The starting design is a nanobody that sits against an EfeO-type cupredoxin-like domain-containing protein from Bacillales, using both its CDR loops and its framework. Every structure and binding outcome here is a computed prediction, with no affinity measurement behind it.

Target: MHFRRFKLLGYPFLSLVMITGLLVMHHSIQVHTYFPAATRTQTVTISSAGFLPNRITVREGDLVSLMIVNTDLKPHNLAIHELKIASSELKPSQSALLQFSARKKGSYAFVSDTPGYPETGFQGMLIIQ

Starting nanobody: QVQLQESGGGLVQAGDSLRLSCAASGRTFSIDAMGWFRQAPGKEREFVAGIYWSSGSTHYADFVKGRFTISRDNVKNTVYLQMNSLKPEDTAVYYCAALTVRIILGLPEVQLYWGQGTQVTVSS

Here is the predicted structure of the unmutated complex.
Amino acid sequence: MHFRRFKLLGYPFLSLVMITGLLVMHHSIQVHTYFPAATRTQTVTISSAGFLPNRITVREGDLVSLMIVNTDLKPHNLAIHELKIASSELKPSQSALLQFSARKKGSYAFVSDTPGYPETGFQGMLIIQ
Amino acid sequence: QVQLQESGGGLVQAGDSLRLSCAASGRTFSIDAMGWFRQAPGKEREFVAGIYWSSGSTHYADFVKGRFTISRDNVKNTVYLQMNSLKPEDTAVYYCAALTVRIILGLPEVQLYWGQGTQVTVSS
Repeated sequence: MHFRRFKLLGYPFLSLVMITGLLVMHHSIQVHTYFPAATRTQTVTISSAGFLPNRITVREGDLVSLMIVNTDLKPHNLAIHELKIASSELKPSQSALLQFSARKKGSYAFVSDTPGYPETGFQGMLIIQ
Repeated sequence: QVQLQESGGGLVQAGDSLRLSCAASGRTFSIDAMGWFRQAPGKEREFVAGIYWSSGSTHYADFVKGRFTISRDNVKNTVYLQMNSLKPEDTAVYYCAALTVRIILGLPEVQLYWGQGTQVTVSS
């Protein structure tokens, strides 16, 4: 059981009565704890060595927020072509926020493609599970 | 907290060579990379070459095509750009840059320092 803020319990009497009734009717069903989709925040550093981290795991339904910081002298971006999302081009020291919903389970490659083609050594994997 | 002084620019003919130097002073222990950028009239400043202090690895823009070589002298805190087979298209102000990166509370903090630039002019 995750301790979430009691603001989610802002419907105390009507919601609790309905939930309690359903649990009694479904005694053989395991108790489920349901939470809203989480905001999944991750900083991604781009250096001369590539992405750090180069593997990002999120859950299906997450609202993903990637804070991308370019710590390299060359310009870079972060693009996930299968999901049709990309950050802007980041000059040295620039950062960008890339936000998206994790809608479909799978493994999705991400790259830096600022020169118009994927840069060698700048690959990573987004895993939605 | 890092100062950069370029030298070695000038007027040369196409096909000539030129060597640029950039001396770093101040908090040089914090430098993670140094490099060269250039800006031609009416164009944006663009990356030319970089060298990473810890690894010594070097990286070049595609347009360099093996004509330029970046190197360093760790004792003097100086980087060099050897420019061979110069073309009129290489005419620009060349800027030295130094990059510092620190991790503060799990977040990267990046500073980019610039020299004042040195003019390179290549006549046909």

Residues are numbered sequentially along each chain, not by an antibody scheme. The nanobody's Ala33, Phe37, Phe47 and Leu99 gather around Leu73 in a target loop, while CDR3 also reaches target Thr43, Val69, Thr71, Pro92 and Ser93. Nanobody Glu44 forms a salt bridge with target Lys91, and nanobody Asp62 hydrogen-bonds to target Tyr117. All mutations are in the nanobody, and each is made on the current lead and compared with it.

Problem: What does V110T do in CDR3?

Solution: Predicted binding is greatly reduced. Val110 packs against target Thr71 and Ser93, whereas the mutant has no reliable pose. Threonine keeps the shape but swaps a methyl for a hydroxyl, which may be costly to bury.

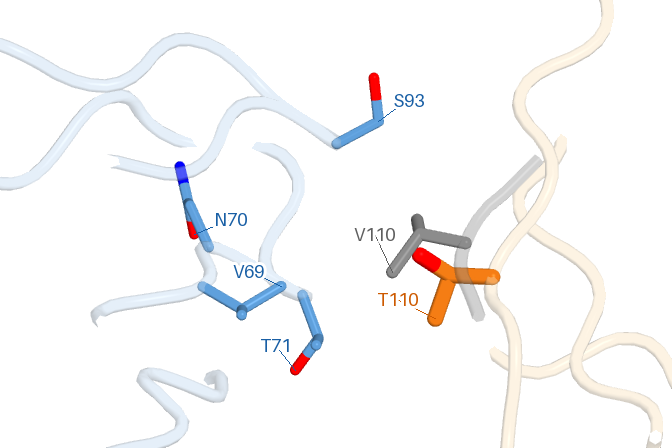
V110T overlaid on the lead's pose near target Thr71 and Ser93, with the old side chain gray, the new one orange and target residues blue. In every panel, a dashed line is a polar contact in that particular model; some don't hold up in repeat predictions, and the text doesn't count them.

Problem: How does L99N, also in CDR3, fare?

Solution: It is predicted to be severely damaging. Leu99 lies against target Asp72 and Leu73, and with asparagine the model cannot place the nanobody with confidence. A polar amide is probably a poor partner for the target's leucine.

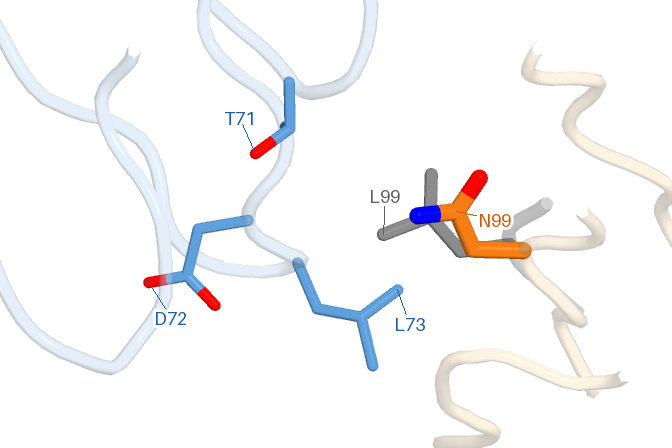
L99N overlaid on the lead's pose beside target Asp72 and Leu73.

Problem: What follows from V110A?

Solution: The mutant is predicted to bind worse. Alanine still touches target Ser93 but no longer reaches Thr71. Nanobody Pro108 gains contact with target Thr43, but the framework loses its links to target Lys91, Pro92 and Tyr117. Valine's bulk may help seat the wider interface.

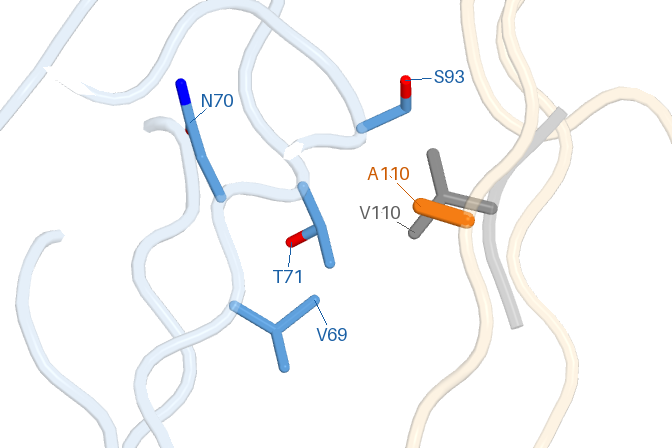
V110A with target Thr71 and Ser93.

Problem: What is the effect of L107G in CDR3?

Solution: Predicted binding is reduced. Leu107 rests on Thr43 in a target strand, while glycine makes no lasting contact. Lost packing and a more flexible loop could both contribute.

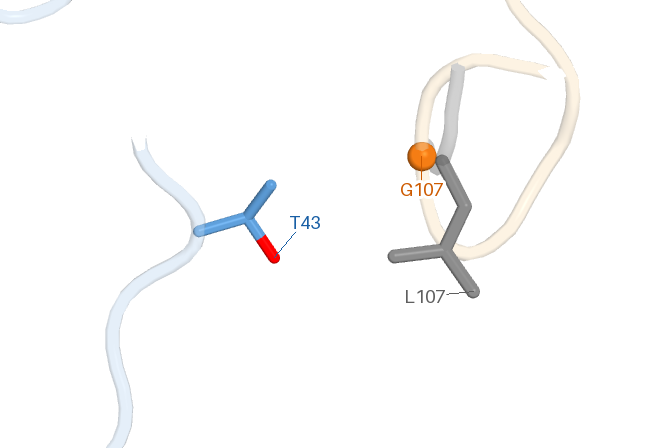
L107G next to target Thr43.

Problem: How does Y52P affect CDR2?

Solution: This mutant is a far poorer predicted binder. Tyr52 packs against target Ser48 and hydrogen-bonds to target Asp72; with proline, no dependable pose emerges. Proline has no polar side-chain group and may also distort the loop.

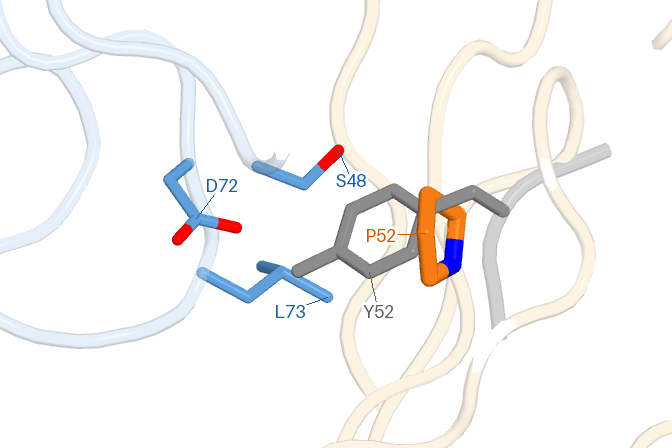
Y52P near target Ser48 and Asp72.

Problem: And Y52F?

Solution: Predicted binding is sharply reduced, and the placement is uncertain. Phenylalanine keeps the ring but lacks the hydroxyl that can bond to target Asp72, suggesting that ring packing alone is insufficient.

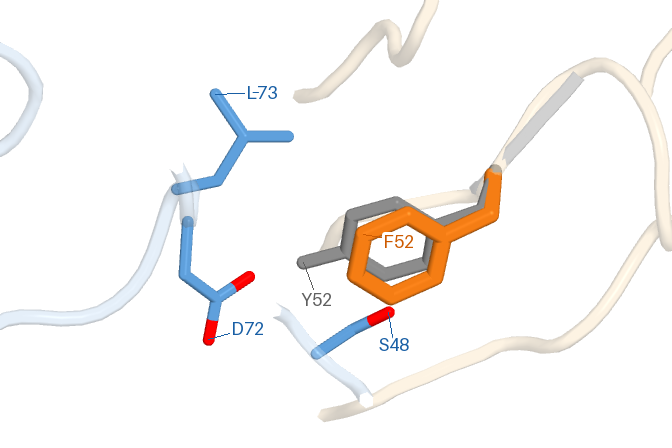
Y52F overlaid on the lead's pose near target Ser48 and Asp72.

Problem: What about Y52D?

Solution: Predicted binding is improved, and this mutant becomes the current lead. Aspartate trades tyrosine's contacts for a hydrogen bond to target Ser48, despite bringing a like charge close to target Asp72. The residues tried here suggest that hydrogen bonding matters more than size, though the contacts do not explain why aspartate beats tyrosine.

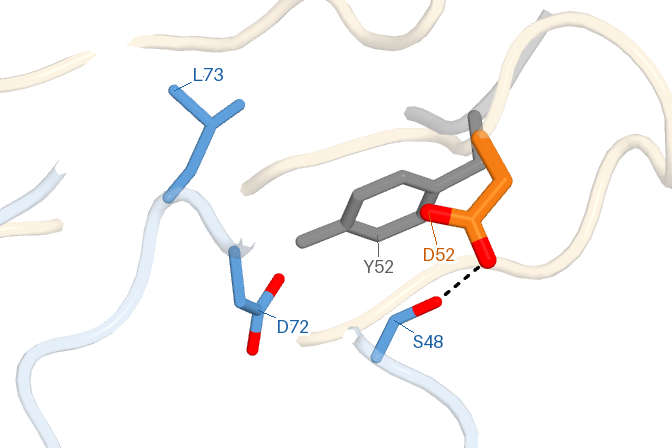
Y52D with target Ser48 and Asp72.

Problem: What does L112F do in CDR3?

Solution: It is predicted to bind much worse. Leu112 packs against target Pro92, but the mutant finds no convincing pose. Phenylalanine is also hydrophobic, so its larger, flatter shape is the likely difficulty.

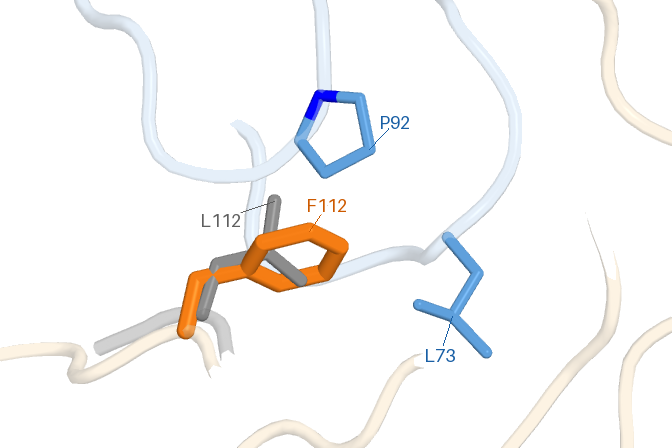
L112F overlaid on the lead's pose near target Leu73 and Pro92.

Problem: How does G50S in CDR2 turn out?

Solution: The mutation is predicted to be advantageous and joins Y52D in the current lead. Gly50 only grazes target Leu73, whereas serine packs against it, and nanobody Ala33 loses its close contact with that leucine. The small side chain plausibly fills a gap.

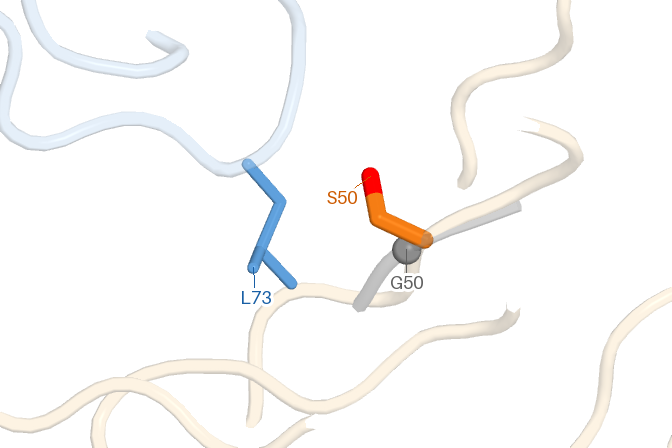
G50S beside target Leu73.

Problem: What comes of A97N in CDR3?

Solution: Predicted binding is greatly reduced. Ala97 makes only glancing contact with target Leu73, yet the mutant cannot be positioned reliably. The larger, polar amide may crowd that leucine or disturb the base of CDR3.

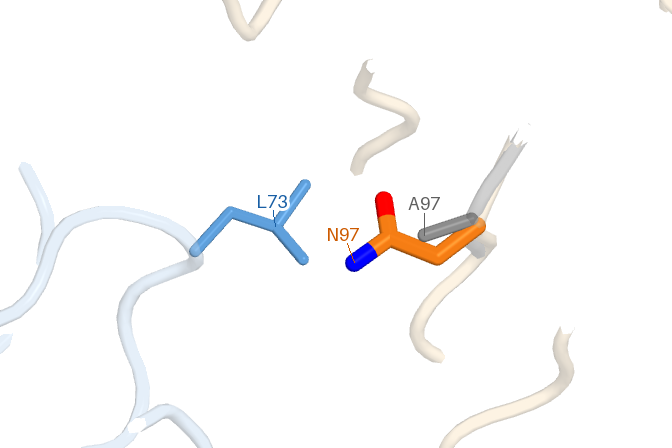
A97N overlaid on the lead's pose near target Leu73.

Problem: How does V101T fare in the same loop?

Solution: The mutant is a much poorer predicted binder. Val101 packs against target Thr71, and threonine leaves the pose unresolved. As at position 110, a nonpolar surface seems to be preferred beside Thr71.

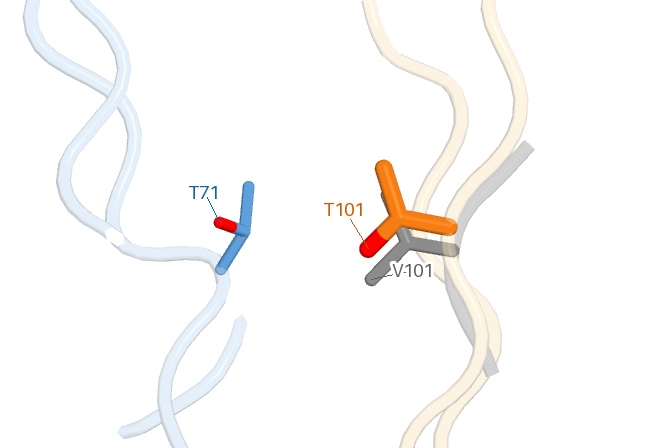
V101T with target Thr71.

Problem: What does A33E do in CDR1?

Solution: Predicted binding is essentially unchanged, so the current lead keeps Ala33. Alanine now only brushes target Leu73; glutamate packs against Asp72 and Leu73 and hydrogen-bonds to the Leu73 backbone. The backbone of nanobody Tyr60 also gains a hydrogen bond to target Lys74. Repulsion from Asp72 may offset these gains.

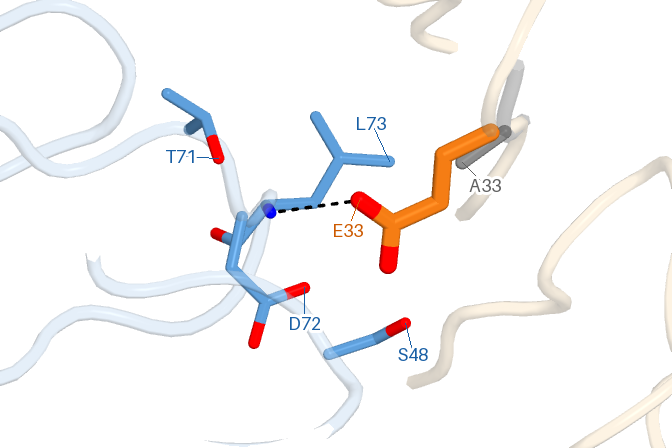
A33E with target Asp72 and Leu73.

Problem: And A33L?

Solution: It is predicted to be highly damaging. Leucine also packs against target Asp72 and Leu73, but the nanobody shifts. Its Asp52 loses the hydrogen bond to target Ser48, while its Phe47 and Leu99 part from target Pro75 and Asp72, respectively. Since glutamate is tolerated, branching or the lack of a polar tip is a likelier cause than size alone.

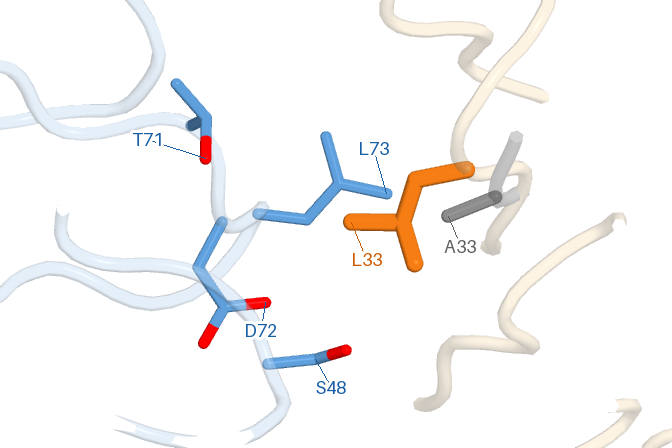
A33L near target Ser48, Asp72 and Leu73.

Problem: What is the effect of L112Q?

Solution: The mutant is predicted to bind far worse. Leucine's contact with target Pro92 gives way to an uncertain placement. Together with L112F, this suggests that both aliphatic character and shape matter here.

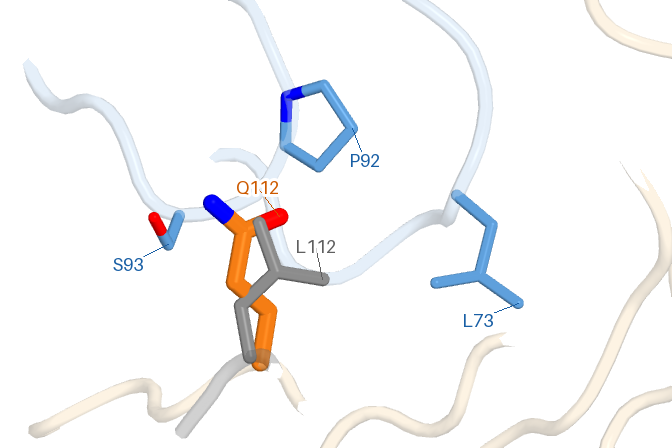
L112Q near target Pro92 and Ser93.

Problem: How does V110Y compare with the current lead?

Solution: Predicted binding is sharply reduced, with no trustworthy pose. Tyrosine is probably too large for valine's place against target Thr71 and Ser93. Smaller, more polar and larger replacements all fall short at this position.

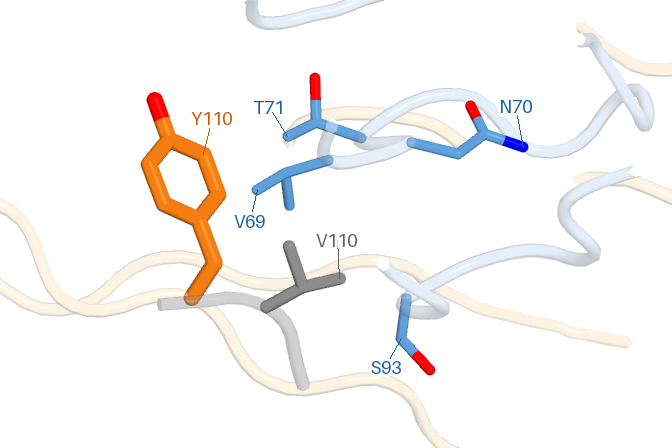
V110Y overlaid on the lead's pose near target Thr71 and Ser93.

Problem: What happens with S50N?

Solution: The mutation is predicted to be very damaging. Ser50 fits against target Leu73, but asparagine yields no settled pose. The space that accepts glycine and serine may be too tight for an amide.

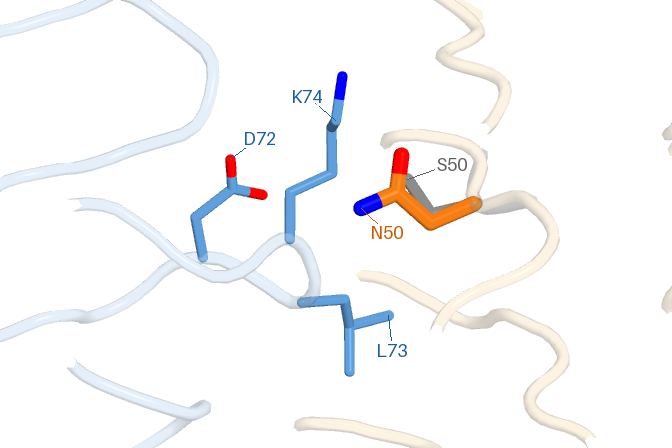
S50N overlaid on the lead's pose beside target Leu73.

The best design carries G50S/Y52D. It is a far better predicted binder than the starting nanobody, and its interface is modelled with confidence.

Final nanobody: QVQLQESGGGLVQAGDSLRLSCAASGRTFSIDAMGWFRQAPGKEREFVASIDWSSGSTHYADFVKGRFTISRDNVKNTVYLQMNSLKPEDTAVYYCAALTVRIILGLPEVQLYWGQGTQVTVSS

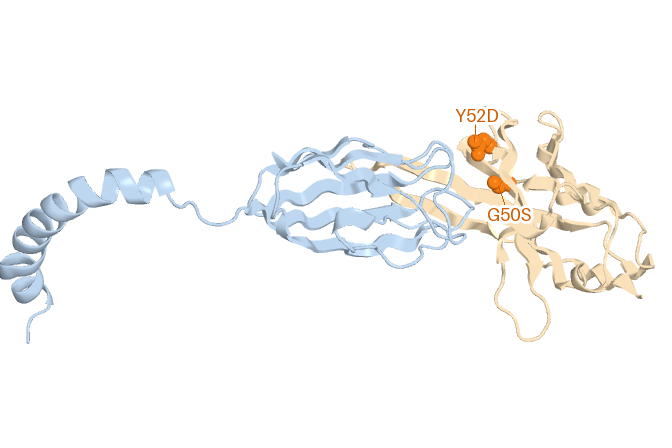
The whole final complex, with the target pale blue, the nanobody pale orange and the side chains that differ from the start as orange spheres.

For this target, the predictions favor a close fit around its Leu73, supplied by nanobody Phe37, Phe47, Leu99 and a small Ser50, with alanine kept at 97. They favor aliphatic side chains in CDR3: Val101 and Val110 against target Thr71, and Leu112 against target Pro92. Leucine is preferable to glycine at 107, although its contact with target Thr43 is not evident in the final model. Position 52 appears to need a hydrogen-bonding side chain, with aspartate facing target Ser48 the best of those tried. The framework's Glu44 and Asp62 keep their polar links to target Lys91 and Tyr117, but their importance is untested.

The predictions argue against polar replacements at the CDR3 packing positions, aromatic rings at 110 or 112, alanine at 110, asparagine at 50 or 97, leucine at 33, and proline or phenylalanine at 52.